The target is an FCD domain-containing protein from Pseudomonadota. Its binding site is a largely helical surface, rich in charged side chains.

Target sequence: MLETEAVRMIILSGVIPPDALSAVEKLRQTPADAPRSEVVVADGDFHRAIIRASGSPRLQRSYAMLESEIELLLVLQQPCYEDPQDIVADHEHLIECLRSRDFETARAAFVEHWEDLSTKLLRANFESRR

The binder is a 120-residue nanobody, starting as: DVQLVESGGGLVQPGGSLRLSCAASGDTFSTYFYGWYRQAPGKQRELVATIFRNGRTNYADSVKGRFTISRDNAKNTVYLQMNSLRPEDTAVYYCNANAVADTEKAQEYWGQGTLVTVSS

Predicted starting complex, target first:
Amino acid sequence: MLETEAVRMIILSGVIPPDALSAVEKLRQTPADAPRSEVVVADGDFHRAIIRASGSPRLQRSYAMLESEIELLLVLQQPCYEDPQDIVADHEHLIECLRSRDFETARAAFVEHWEDLSTKLLRANFESRR
Amino acid sequence: DVQLVESGGGLVQPGGSLRLSCAASGDTFSTYFYGWYRQAPGKQRELVATIFRNGRTNYADSVKGRFTISRDNAKNTVYLQMNSLRPEDTAVYYCNANAVADTEKAQEYWGQGTLVTVSS
């Protein structure tokens, strides 16, 4: 997972990247009837801010090469949320885990964040094919 | 600011059980996530369990399967159910609250602690 080293650095420092906090605030302020593209941009800003905290140009370049695929995944996750505030709650949980005193808890939360979307999409696709 | 008061500590025999309580006051209980820590004499304080606002939990390996953290938002209380206690669980247990603040650094609050002694 690309974010693992960034998560380690955040846990060691005890400092949440300001741009990640700003991205969560953008999510909170996005109206329920706003274009989904605004939510995707704010969500992407969060993950980009996390990656930047690694201080690794190599990691940041790797993330940039995947950015189109990541944006597609963020678009696809939108229908999985019944309430737009649930995406806010999910990202607030990631912040809580970063503020915990346990790297493995934070790492697992970030891995699970992406894996939950994949699981939901697989189940939805299976059900619609019946 | 939130104030935390632990209770429920005491002397118990190996294999016994205790339930610790942490009463929170002074701020909105539901906006915090909570943890239990413990410190044995001469040792560093260690994380025992965490409960997040969404209800997810995490445990130290040494207590998994024996301890359960829970929260009751209606009673503004966090619990630690400790089963199958061992002498190495002897410590002062502290409740900890963490705000999801806008700052880069977390704001955290600590209780005064409650002593648990596991001995014949």

The site centers on the target helix bearing Glu92, His93, Glu96 and Arg99, and the loop that follows. Numbering is sequential along each chain, with no antibody scheme. Each mutant is made from and compared with the parent, the best design so far. All structures and outcomes come from computational prediction of the interface, not from measurement.

## Mutant 1: F33Y/N58L

The binder's Phe33, in CDR1, rests against target Glu96 and Arg99, while Asn58, in CDR2, hydrogen-bonds to target Asp102 and Thr105. Is F33Y/N58L at least as good as the parent?

Prediction: No, it falls far short, and no reliable pose emerges. The added hydroxyl may crowd the helix, or leucine may suit its polar surroundings poorly.

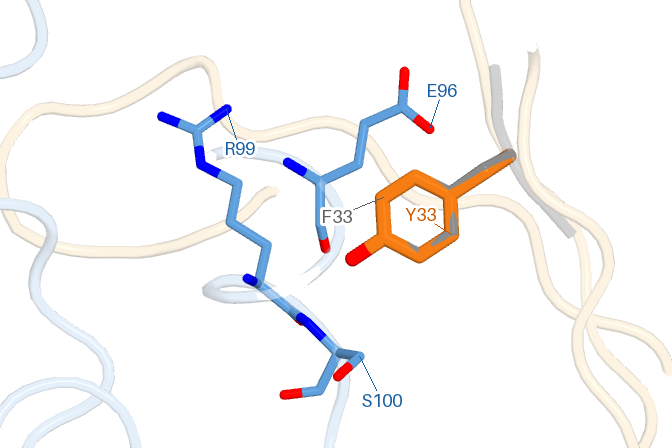
F33Y overlaid on the parent's pose near target Glu96, Arg99 and Ser100, with the old side chain gray, the new one orange and target residues blue. Only one of the repeated predictions is pictured each time, with dashes for its possible hydrogen bonds; the discussion ignores those that don't recur across predictions.

## Mutant 2: F33Y/D102E

Binder Phe33 touches target Glu96 and Arg99, and the binder's Asp102, in CDR3, lies near the like-charged target Glu25. Is F33Y/D102E a downgrade?

Prediction: Yes, a large one, with no settled placement. Both mutants carrying Tyr33 fare badly, which casts suspicion on its hydroxyl, though neither isolates it.

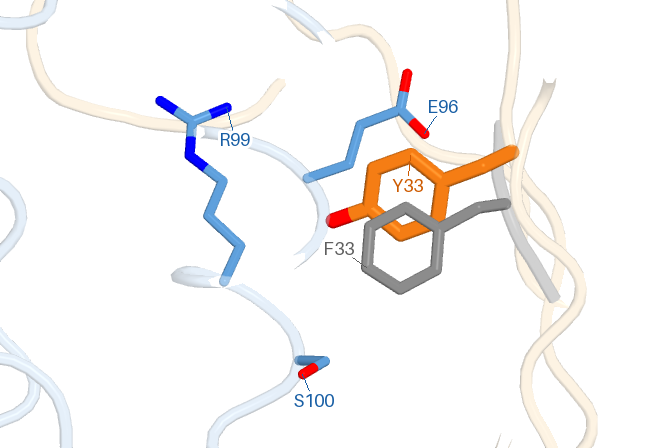
F33Y beside target Glu96, Arg99 and Ser100.

## Mutant 3: T103W/E108Y

In CDR3, Thr103 has a backbone hydrogen bond with target Arg99, and Glu108 forms a salt bridge with target Arg101. How does T103W/E108Y compare with the parent?

Prediction: It probably underperforms by a wide margin, and its pose is uncertain. Tyrosine cannot supply the charge that pairs with Arg101, and tryptophan's bulk may also disturb the loop.

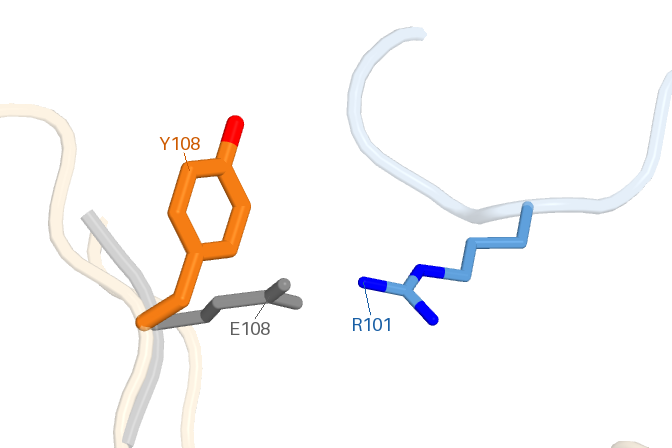
E108Y overlaid on the parent's pose beside target Arg101.

## Mutant 4: T103I/E104Y

Next to binder Thr103 and its bond to target Arg99, Glu104 makes a backbone-to-backbone hydrogen bond with target Ile16 and touches Pro18. True or false: with T103I/E104Y, the nanobody no longer binds as well as the parent?

Prediction: True, it is expected to bind less well, and its contacts cannot be assigned. Both original hydrogen bonds involve backbone, so the new side chains may act indirectly, through loop shape.

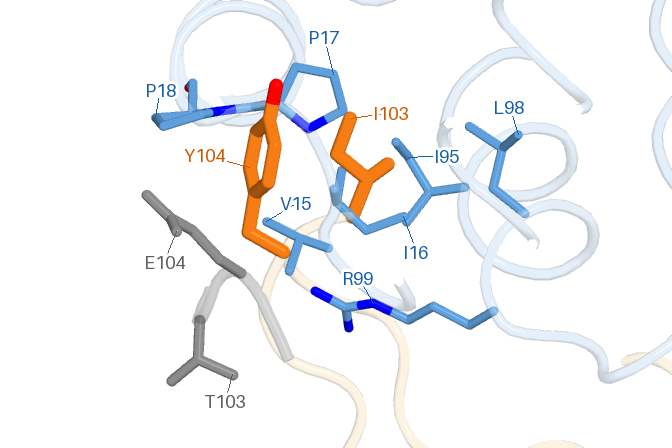
T103I/E104Y overlaid on the parent's pose near target Ile16, Pro18, Ile95 and Arg99.

## Mutant 5: F52Y/A101Y

Phe52, in CDR2, nestles among target His93, Glu96, Cys97, Ser100 and Thr105, while Ala101, in CDR3, only grazes target Leu21 and Arg99. Does F52Y/A101Y meet the parent's standard?

Prediction: No, it misses badly and lacks a dependable pose. The snug space around Phe52 may have no room for a hydroxyl, though this pair cannot establish that.

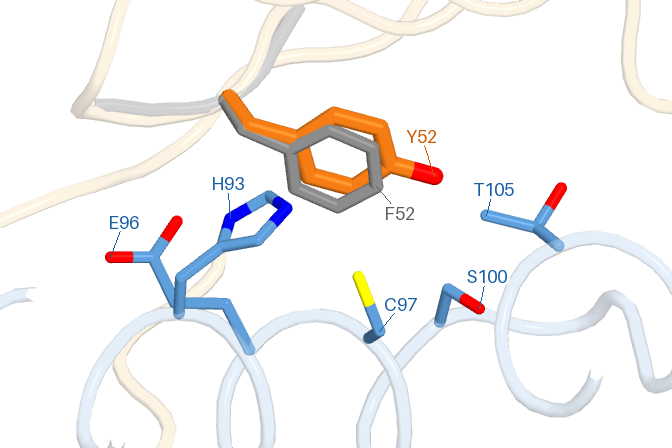
F52Y overlaid on the parent's pose among target His93, Glu96, Cys97, Ser100 and Thr105.

## Mutant 6: N54H/R56N

In CDR2, Asn54 hydrogen-bonds to target His93, while Arg56 touches that histidine and forms a salt bridge with target Glu112. Should N54H/R56N count as a downgrade?

Prediction: Yes, a severe one, leaving the binding mode unclear. Asparagine lacks arginine's reach and charge, and histidine may not reproduce the bond to His93. Either loss could contribute.

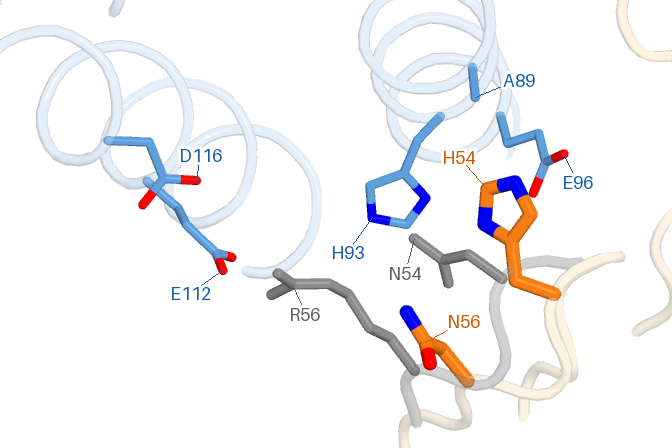
N54H/R56N near target His93, Glu96, Glu112 and Asp116.

## Mutant 7: E104F

Binder Glu104 meets the target at Ile16 and Pro18. How does E104F alone affect the design?

Prediction: It probably does far worse than the parent, with no trustworthy pose. Phenylalanine could make the same backbone bond, so the contacts do not explain the loss. Together with mutant 4, it suggests that an aromatic ring suits this loop position poorly.

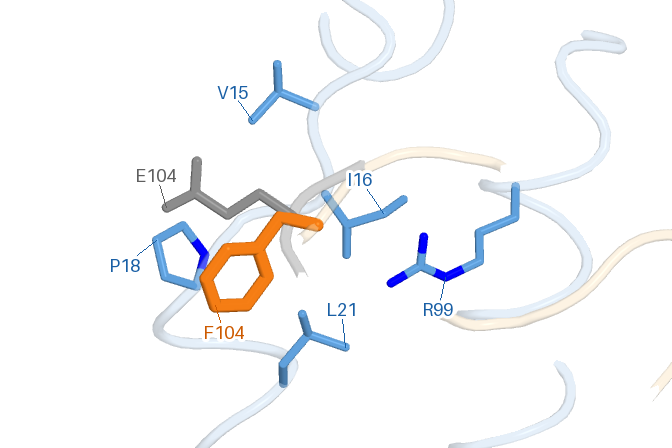
E104F near target Ile16, Pro18, Leu21 and Arg99.

## Mutant 8: F33L

The ring of binder Phe33 lies against target Glu96 and Arg99. True or false: F33L weakens binding?

Prediction: True, modelled binding is much poorer, and the nanobody finds no clear position. Leucine is also hydrophobic, so what likely matters is the flat ring, a broad surface for long target side chains to lie on.

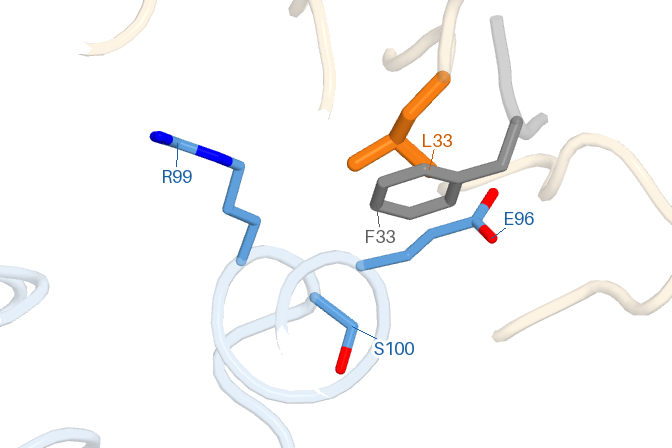
F33L beside target Glu96, Arg99 and Ser100.

## Mutant 9: N54F/A106P

Binder Asn54 hydrogen-bonds to target His93, and Ala106, in CDR3, touches target Arg99. Does N54F/A106P at least match the parent?

Prediction: No, it falls far below, without a convincing pose. Phenylalanine gives up a hydrogen-bonding side chain and proline restricts the backbone, so either could be responsible.

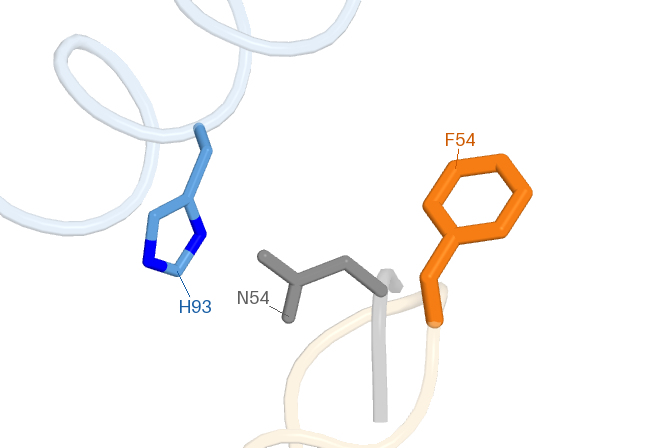
N54F overlaid on the parent's pose beside target His93.

## Mutant 10: N58S/A101Y

Binder Asn58 hydrogen-bonds to target Asp102 and Thr105, while binder Ala101 hardly reaches target Leu21 and Arg99. Is N58S/A101Y a step down?

Prediction: No, it is an upgrade and becomes the parent. Ser58 loses the hydrogen bonds but rests against Thr105, while Tyr101 reaches target Arg28 and Glu92. The ring plausibly fills space that alanine leaves empty, although serine may share the credit.

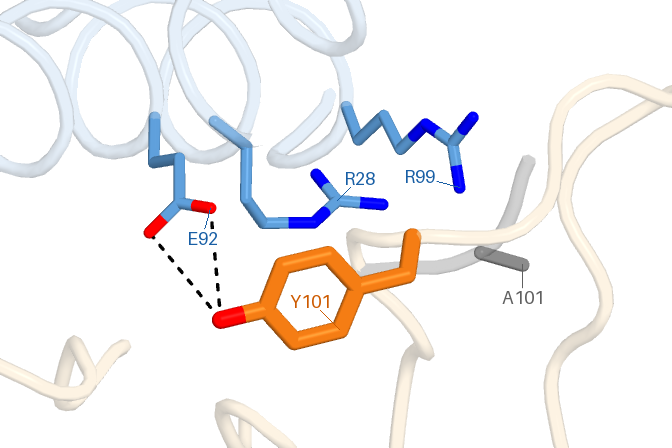
A101Y with target Arg28, Glu92 and Arg99.

## Mutant 11: D102Y/E108D

In the new parent, binder Asp102 just brushes target Arg99, and Glu108 still pairs with target Arg101. How does D102Y/E108D measure up?

Prediction: It probably matches the parent, which is kept. Tyr102 lies against target Leu21, Arg28 and Glu92 and hydrogen-bonds to Glu92, while Asp108 retains the salt bridge. The contacts do not explain why the added packing brings no net gain.

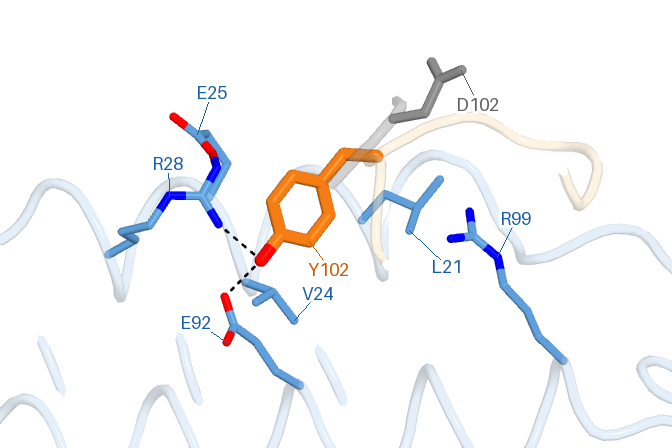
D102Y near target Leu21, Arg28, Glu92 and Arg99.

## Mutant 12: T103D

Binder Thr103 now has only a glancing contact with target Leu21. True or false: T103D binds less well than the parent?

Prediction: False, it is computed to bind better and becomes the parent. Asp103 has no consistent target contact, but binder Tyr101 gains packing against target Val24 and Glu25. The benefit seems indirect, perhaps through a shift in how CDR3 sits.

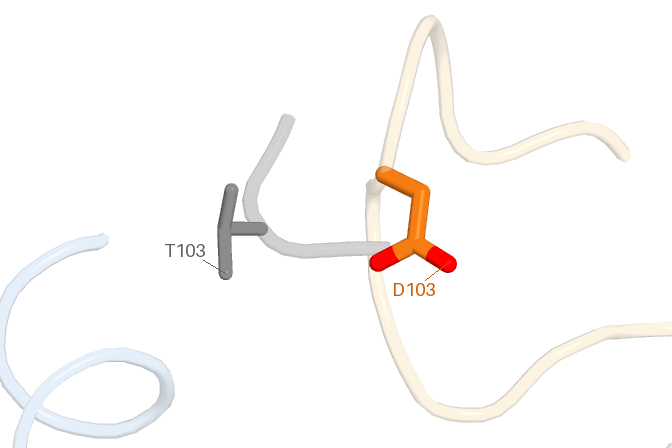
T103D with the previous binder overlaid on the new pose and no target residue close enough to draw.

## Mutant 13: R53I/V100Y

Arg53, in CDR2, forms salt bridges with target Glu92 and Glu96. Val100, in CDR3, touches both and target Ile95, and has a backbone hydrogen bond with target Arg99. Does R53I/V100Y clear the bar set by the parent?

Prediction: No, it falls well short and cannot be placed reliably. Isoleucine removes the charge that complements the glutamates, and tyrosine may be too large for valine's place on the helix.

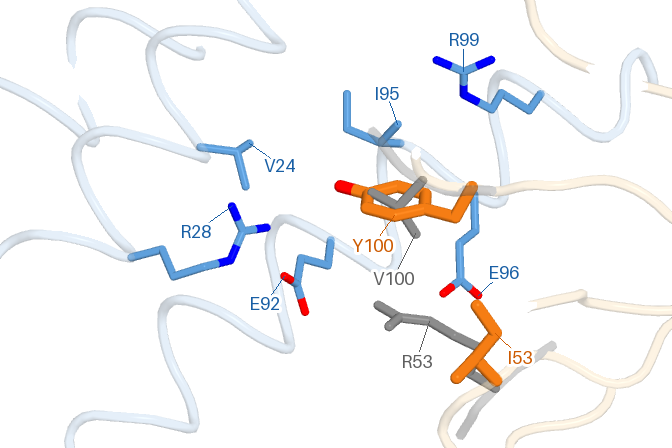
R53I/V100Y near target Glu92, Ile95, Glu96 and Arg99.

## Mutant 14: F33P/N54T

Binder Phe33 now contacts target Glu96, Arg99 and Ser100, and Asn54 keeps its bond to target His93. Would F33P/N54T be a downgrade?

Prediction: Yes, a steep one, with the pose unresolved. Proline removes the aromatic surface that mutant 8 suggests is needed, and threonine may be too short to reach His93.

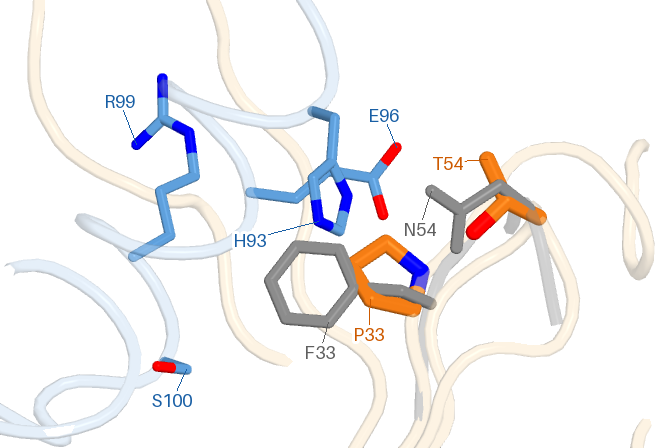
F33P/N54T overlaid on the parent's pose near target His93, Glu96, Arg99 and Ser100.

## Mutant 15: F52H

Binder Phe52 remains surrounded by target His93, Glu96, Cys97, Ser100 and Thr105. How does F52H fare against the parent?

Prediction: It probably underperforms heavily, and no firm pose appears. Histidine keeps a flat ring but is smaller and more polar, so it likely fills this space poorly and costs more to remove from water.

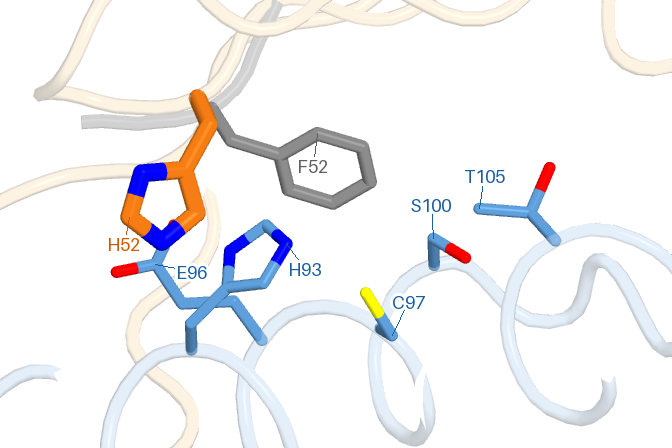
F52H overlaid on the parent's pose among target His93, Glu96, Cys97, Ser100 and Thr105.

## Mutant 16: T50S/F52I

Thr50, in CDR2, skims target Ser100, part of the patch that binder Phe52 covers. True or false: T50S/F52I loses binding strength?

Prediction: True, predicted binding is far weaker, with no dependable contacts. Branched isoleucine may fail to replace the flat ring, though a cost from Ser50 cannot be excluded.

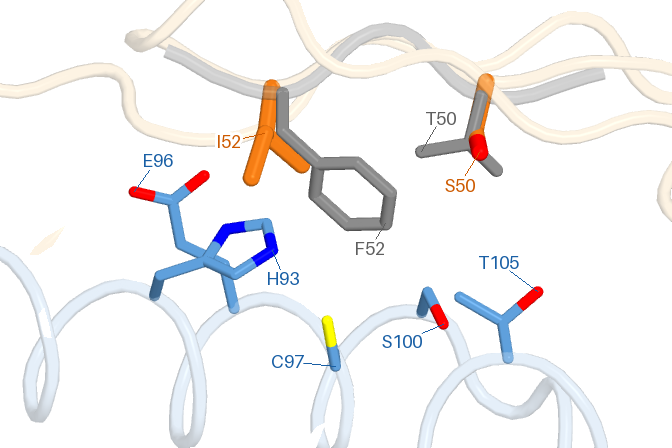
T50S/F52I overlaid on the parent's pose near target His93, Cys97, Ser100 and Thr105.

## Mutant 17: D102Y/A106G

In this parent, binder Asp102 forms a salt bridge with target Arg99, and binder Ala106 has no lasting target contact. Is D102Y/A106G at least the parent's equal?

Prediction: Yes, it surpasses the parent and replaces it. Tyr102 packs against and hydrogen-bonds to Arg99, binder Asn98 gains contact with that arginine, and Gly106 still makes no steady contact. Tyrosine may outdo the salt bridge by offering both surface and a polar group. Mutant 11 also carries D102Y without gaining, so the benefit may depend on Asp103, Gly106 or keeping Glu108.

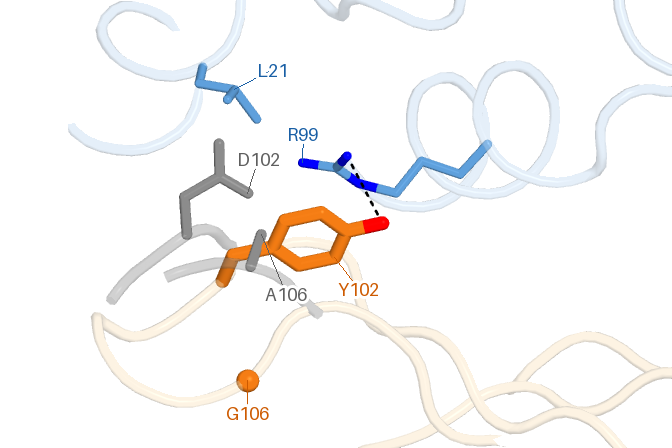
D102Y/A106G with target Leu21 and Arg99.

## Mutant 18: F52I/R56S

Binder Phe52 sits against target Cys97 and its neighbors, while binder Arg56 pairs with target Glu112. Should F52I/R56S be considered a downgrade?

Prediction: Yes, a large one with no credible pose, so the parent stays. Serine cannot form the salt bridge, and isoleucine again removes the ring. Both losses may matter.

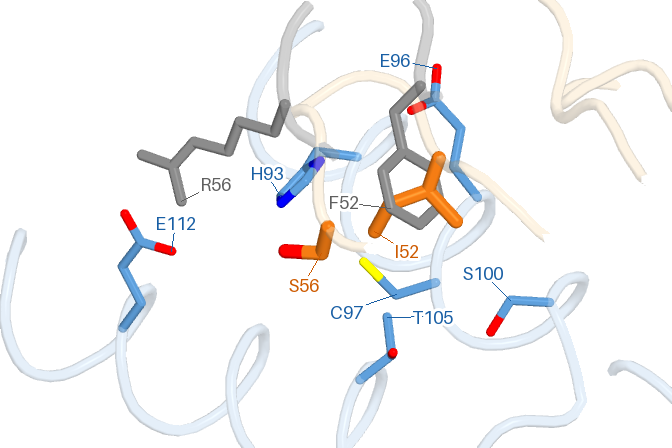
F52I/R56S near target His93, Cys97, Thr105 and Glu112.

## What the target wants

The best design carries N58S/A101Y/D102Y/T103D/A106G. It has a confidently modelled interface and is predicted to be far better than the starting nanobody.

Final sequence: DVQLVESGGGLVQPGGSLRLSCAASGDTFSTYFYGWYRQAPGKQRELVATIFRNGRTSYADSVKGRFTISRDNAKNTVYLQMNSLRPEDTAVYYCNANAVYYDEKGQEYWGQGTLVTVSS

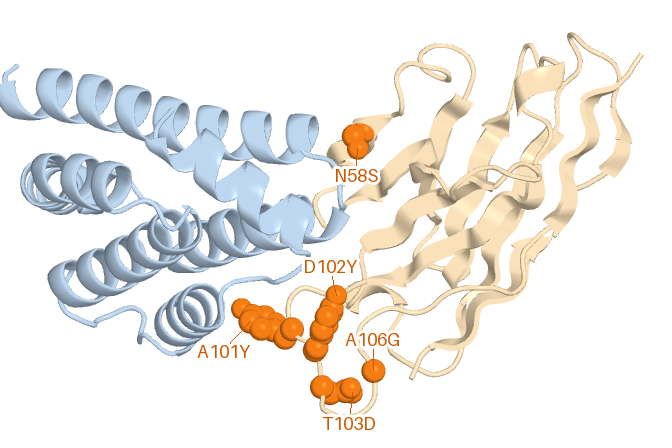
The final complex, with the target pale blue, the binder pale orange and side chains that differ from the start as orange spheres.

The predictions favor phenylalanine at binder positions 33 and 52, against the target helix from His93 to Ser100. Every mutant that alters either does far worse, including F33L and F52H alone. Around these rings they favor complementary polar groups: Arg53 for target Glu92 and Glu96, Asn54 for target His93, Arg56 for target Glu112, and an acid at 108 for target Arg101. Compact Val100 fits beside target Ile95. These preferences are less certain because they rest on paired mutations.

The room for predicted improvement lies mainly in CDR3. The favored combination puts Tyr101 against target Arg28 and Glu92 and Tyr102 against target Arg99, accompanied by small residues at binder positions 58 and 106. Aspartate at 103 helps without a steady contact of its own.

The predictions argue against reshaping the two phenylalanines, stripping the charges that face target Glu92, Glu96, Arg101 and Glu112, or placing an aromatic ring at binder position 104. They favor keeping that core intact and adding contact at its edge.